Client: An isoleucine on a strand of the target offers both its side chain and its backbone to this nanobody. The target is a Campylobacter toxin of the RelE/ParE family: MNYEIIIDTKPNSFLKKLAKTTPKDFNKIDGFLKRLESIQEPLKLPNCTKLVAFSDNRYRWRLGNHRIIAIIAKNQIQIIHIAKRDEKTYG

The starting nanobody is: EVQLVESGGGLVQAGESLRLSCAASGSSDLITRMGWYRQPPGKQREGVAAILWFGRATYAESVKGRFAISKANAKNTVYLQMNSLRPEDTAVYYCKVYYANEDYWGQGTQVTVSS

A model of the two together, with the target as the first chain:
């Protein structure tokens, strides 16, 4: 069973800005998010880390110059944050 | 709050076509996913097709090549063109929108395909 990928408004706004300012990075992130919906075990990818300091089943993928934070529930991966690495600590 | 208006269901014969539509109220900037799910008789609800962020479409394997989803951003409306319908496509079809970080579901539209 594959996960449905949903994205919150804040990370979606980040992607809209990135598409205009840094299209190469945008294409990499957008392609990865599309791939997550079709892959069998997205949480077992080598670039994925569970953020154990959080109790809400939170995960991080590192992708190029960026990190992607999501909360995992049932059949959904909810993207809650996308940021450039080293801008802010997010676990 | 968002309101969803679904239309286009009905009874058709195998091989015919139907077009479903779903219009969402509210700001298009707050919609990040919009699509269709179905619940066949006696089965669990399953995904059919969706428009993802930035306009990409995704499809269930069972409908690829027969169904096409499209979106009219100016109207917050998604359409599902269902071609070459089969009896196994019989289901209640639900629109779902991810709006302002919450899921909203339509009331459902019956599609019945007779052989």

How do they meet?

Consultant: That isoleucine is the target's I7, numbering each chain sequentially rather than by an antibody scheme. The site spans its strand, from E4 onward, and a helical surface including K16, F26, D30, K34 and E37. All structures and effects on binding here come from computation, not experiment. Each design is compared with the working design, the best so far.

Client: What about L30T+N101R? The binder's L30 in CDR1 grazes target T9, while N101 in CDR3 rests against target D8 and hydrogen-bonds to the T9 backbone.

Consultant: Predicted binding is much weaker. R101 forms a salt bridge with D8, but the backbone bond disappears and binder Y98 loses contact with target I7. A new charge pair may not compensate for a poorer fit along the strand.

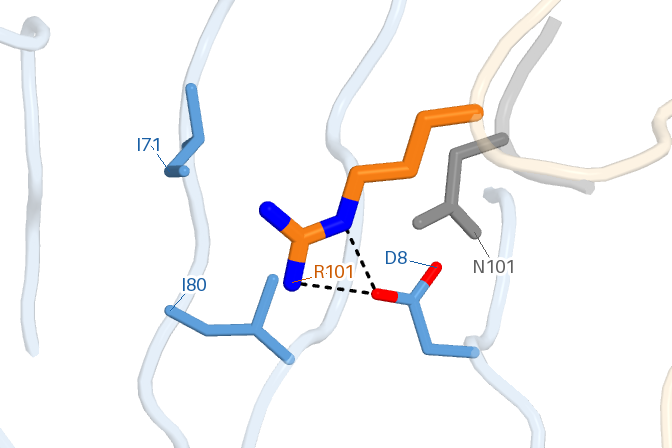
N101R near target D8, I71 and I80, with the old binder laid onto the new pose; the old side chain is gray, the new one orange and target residues blue. These views use one predicted model apiece and draw its polar contacts as dashes; the text follows the consensus of the predictions, so the two can differ.

Client: And F54W+Y98F? In CDR2, F54 contacts target L15, K16 and F26. In CDR3, Y98 lies against target I6 and I7 and hydrogen-bonds to D8 and Q78.

Consultant: A large predicted loss, with no reliable binding pose. Phenylalanine lacks tyrosine's hydroxyl, and tryptophan may crowd the helical surface. Either could be responsible.

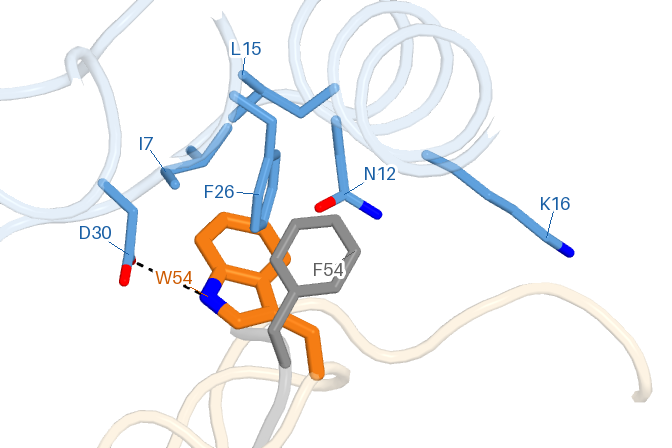
F54W beside target L15, K16 and F26.

Client: Y98R+A100L exchanges the same tyrosine, along with a CDR3 alanine that brushes target T9.

Consultant: The pair is predicted to be strongly deleterious, and the binder's placement becomes uncertain. Arginine can donate hydrogen bonds, but probably covers the two isoleucines less well than a ring. The larger leucine may also contribute.

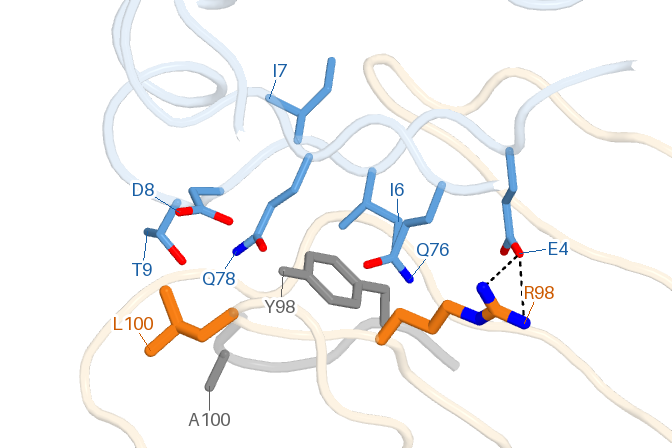
Y98R+A100L near target I6, I7, D8, T9 and Q78.

Client: How does T58Q+K96E fare? T58 in CDR2 only skims target E37, and K96 in CDR3 forms a salt bridge with target E4.

Consultant: Predicted binding is far weaker, without a trustworthy pose. The charge reversal is the likelier cause, since it would set a carboxylate against E4, though glutamine's effect is not separated.

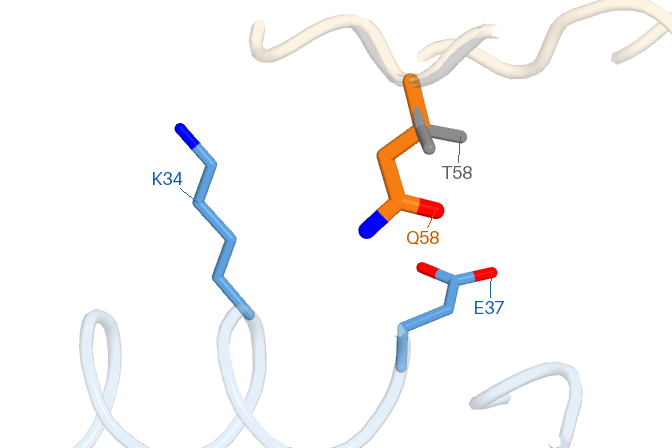
T58Q near target K34 and E37, with the variant laid onto the earlier pose.

Client: L52F+T58Y puts rings at two CDR2 positions that have only marginal contact with target E37.

Consultant: That brings a large predicted loss, and no dependable pose. A lightly contacting position need not have spare room, so crowding is plausible.

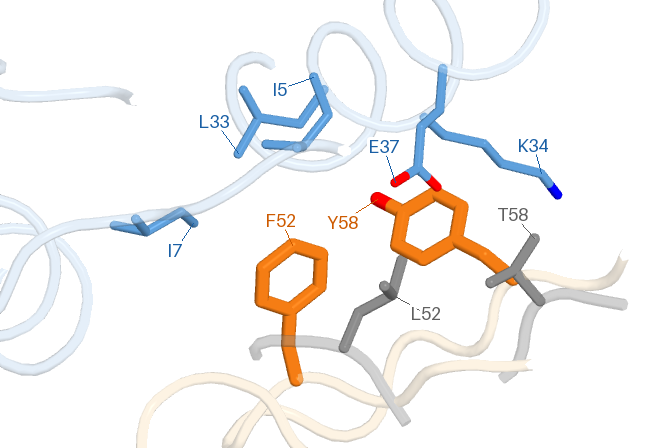
L52F+T58Y near target I7, K34 and E37.

Client: What of T32Q+R33L in CDR1? T32 hydrogen-bonds to the target's I7 backbone and touches I7 and N12. R33 touches target E4, bonds to the I5 backbone and pairs with E37.

Consultant: Predicted binding is much weaker, and the complex is not reliably placed. Glutamine may be too long to reproduce threonine's close backbone bond. Leucine also gives up arginine's polar contacts, so the blame cannot be assigned.

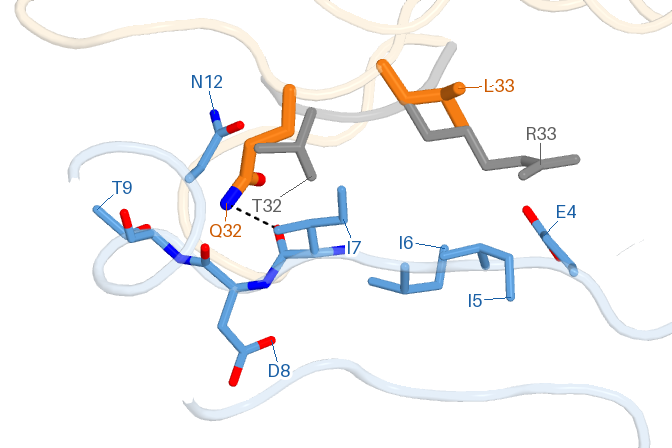
T32Q+R33L along the target from E4 to T9, with N12.

Client: R33S+D103T also replaces that arginine. D103 in CDR3 hydrogen-bonds to target Q76 and sits near E4, which shares its charge.

Consultant: This is a predicted gain, and it becomes the working design. S33 just grazes target I6, and T103 has no steady contact. Binder R56 now forms a salt bridge with target E37, while binder W53 gains target K16 but loses I7, L33 and its bond to D30. Relieving repulsion near E4 may help, as may letting CDR2 resettle, but neither replacement is tested alone. R33's contacts are evidently dispensable in this combination.

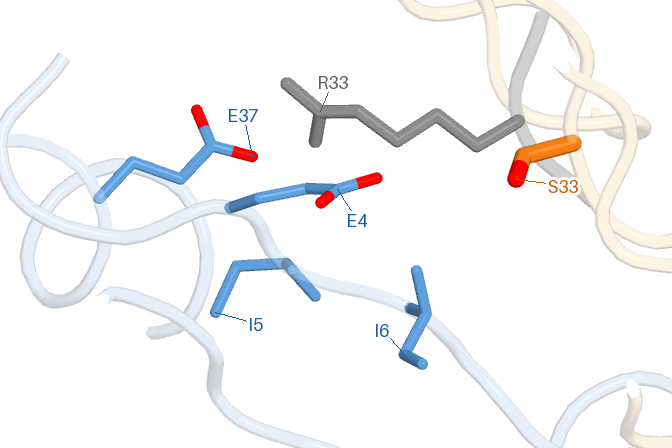
R33S near target E4, I5, I6 and E37.

Client: From there, what does T32L+Y98L do? T32 bonds to the target's I7 backbone and touches I7, T9 and N12. Y98 still engages I6, I7, D8 and Q78.

Consultant: It is predicted to be highly deleterious, leaving no credible pose. Leucine side chains cannot hydrogen-bond, so both positions probably lose their polar hold on the target.

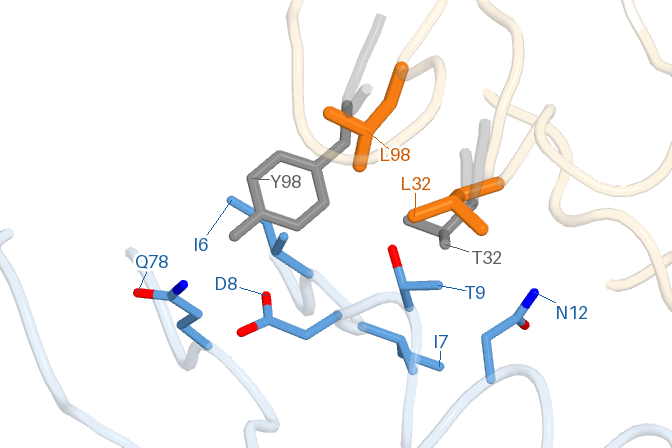
T32L+Y98L near target I6, I7, D8, N12 and Q78.

Client: And L30I+T32S, changing that threonine and the leucine that grazes target T9?

Consultant: The pair is predicted to be neutral, so the working design stays. I30 makes no steady contact. S32 keeps the bond to the target's I7 backbone and adds one to N12, though the packing is lost, and binder N101 gains a bond to T9. This suggests that a small hydroxyl side chain is what suits position 32.

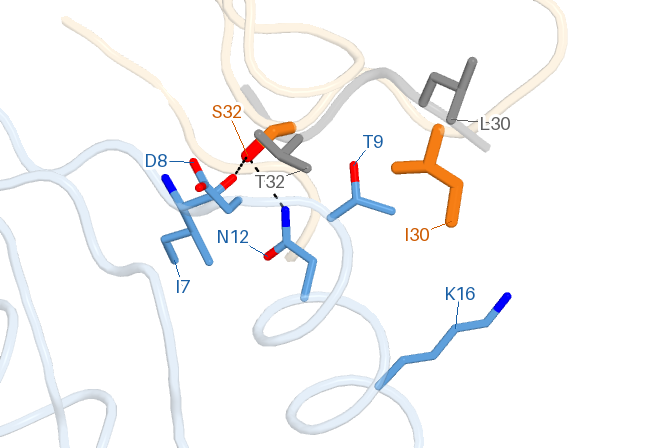
L30I+T32S near target I7, T9 and N12.

Client: Consider R56G+A100V. R56 in CDR2 lies against target D30 and K34, with salt bridges to D30 and E37, while A100 brushes T9.

Consultant: Predicted binding is far weaker, with no convincing pose. Glycine removes both the charge and the reach that serve this acidic patch, although valine could add a cost of its own.

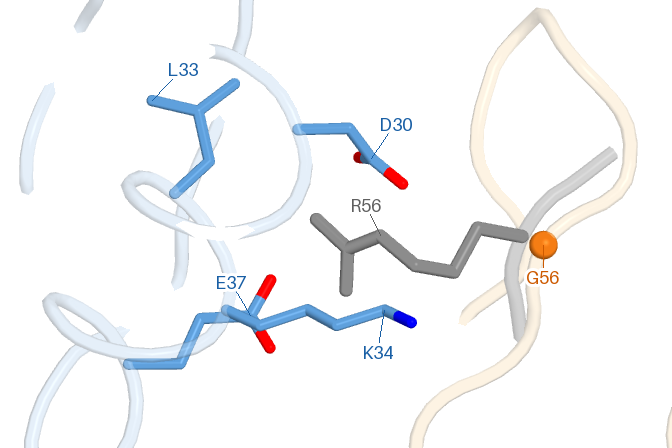
R56G near target D30, K34 and E37, with the variant laid onto the earlier pose.

Client: R56K+T58L swaps that arginine for another positive residue. T58 has only glancing contact with target M1 and E37.

Consultant: The result is a large predicted loss. K56 still touches K34 but makes neither salt bridge, and L58 settles against E37. Arginine's broad guanidinium group may reach the acids where lysine's amine does not, and leucine offers the charged E37 no polar partner.

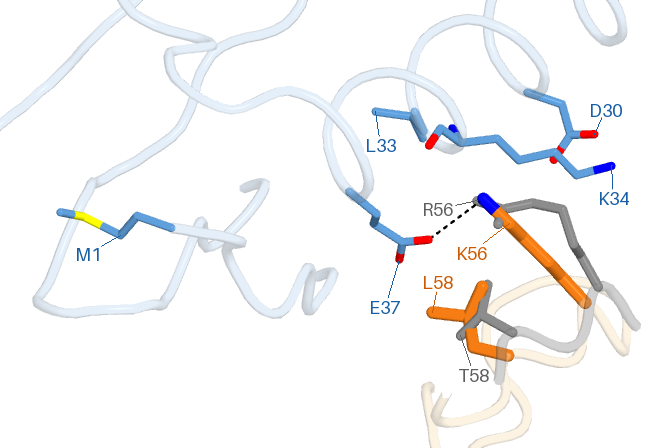
R56K+T58L near target M1, D30, K34 and E37.

Client: What happens with L52T+F54V? In the working design, L52 contacts target I7, and F54 contacts F26 and D30.

Consultant: Predicted binding is weaker. T52 has no steady contact, and V54 keeps only F26, which binder W53 now also touches. Valine may be too short to cover this surface, and threonine makes position 52 more polar.

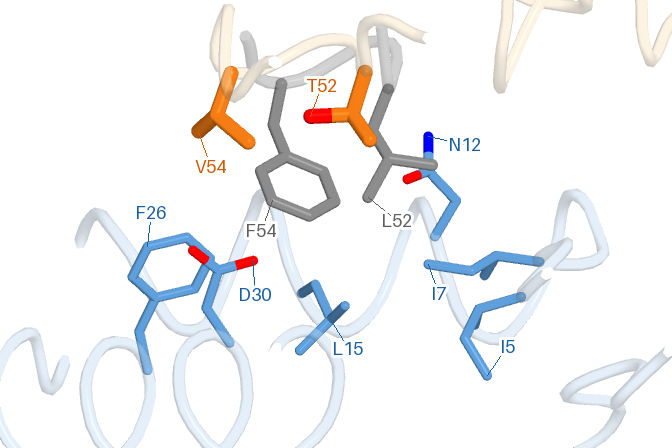
L52T+F54V near target I7, F26 and D30.

Client: R56V+N101S changes the arginine paired with target D30 and E37, and the asparagine that touches D8 and bonds to the T9 backbone.

Consultant: These are predicted to be strongly deleterious together, and the pose is unresolved. Valine cannot form salt bridges, and serine may fall short of the backbone, so both ends of the interface could suffer.

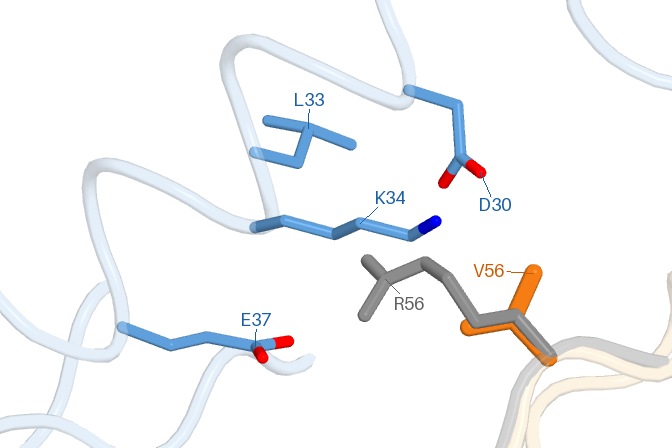
R56V near target D30, K34 and E37, with the variant laid onto the earlier pose.

Client: How about Y98K+A100L, at the tyrosine spanning target I6, I7, D8 and Q78 and the alanine beside T9?

Consultant: A large predicted loss follows, with no secure placement. Lysine might pair with D8, but lacks the ring and hydroxyl. A100L also accompanies Y98R, so leucine remains a possible cause in both designs.

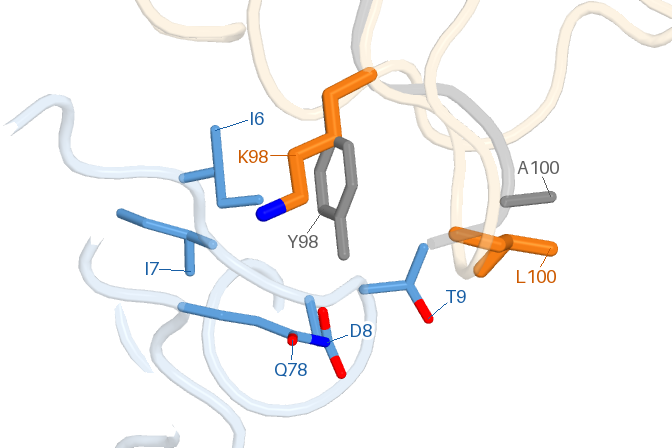
Y98K+A100L near target I6, I7, D8, T9 and Q78, with the variant laid onto the earlier pose.

Client: And L30I+K96V? L30 skims target T9, and K96 holds the salt bridge to E4.

Consultant: Predicted binding is much weaker, and no reliable pose emerges. Since L30I is tolerated alongside T32S, suspicion falls on K96V, which would deprive E4 of its positive partner.

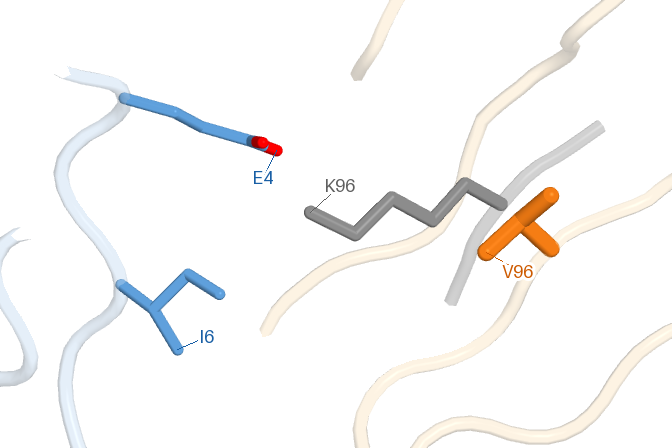
K96V near target E4 and I6.

Client: What does L52V+F54M give, replacing the leucine against target I7 and the phenylalanine against F26 and D30?

Consultant: Predicted binding is stronger, and this becomes the working design. V52 has no steady contact, while M54 touches target K16 and F26. Binder W53 leaves K16 and regains I5, L33 and its bond to D30, though binder R56 loses D30. Flexible methionine may fit the helices well and let the tryptophan settle, but valine could share the credit.

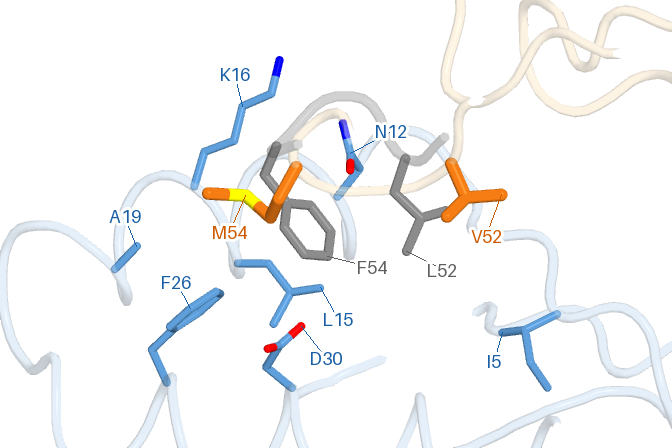
L52V+F54M near target I5, K16, F26 and D30.

Client: Which design is best overall?

Consultant: That one, carrying R33S+L52V+F54M+D103T. Its predicted binding is far stronger than the start's, and its modelled interface is confident: EVQLVESGGGLVQAGESLRLSCAASGSSDLITSMGWYRQPPGKQREGVAAIVWMGRATYAESVKGRFAISKANAKNTVYLQMNSLRPEDTAVYYCKVYYANETYWGQGTQVTVSS

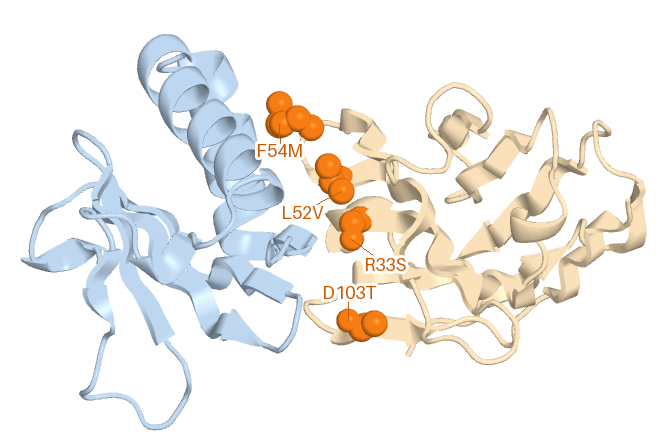
The whole final complex, with the target pale blue, the binder pale orange and side chains differing from the start as orange spheres.

Client: So what does this target want from a binder?

Consultant: Along the strand, the predictions favor a small hydroxyl residue at binder position 32 for the target's I7 backbone, and Y98 to cover I6 and I7 while bonding to D8 and Q78. They favor K96 facing target E4, which also bonds to the binder's framework Y37, and N101 against the T9 backbone.

On the helical side, they favor binder W53 lying between target I5, I7 and L33 and bonding to D30, a flexible hydrophobic residue at 54 against K16 and F26, and arginine at 56 for E37.

They argue against acids near target E4, losing the positive charge at binder 96 or the arginine at 56, and extra bulk at 32, 52, 58 or 100. Every replacement comes paired with another, so these preferences for single positions remain inferences.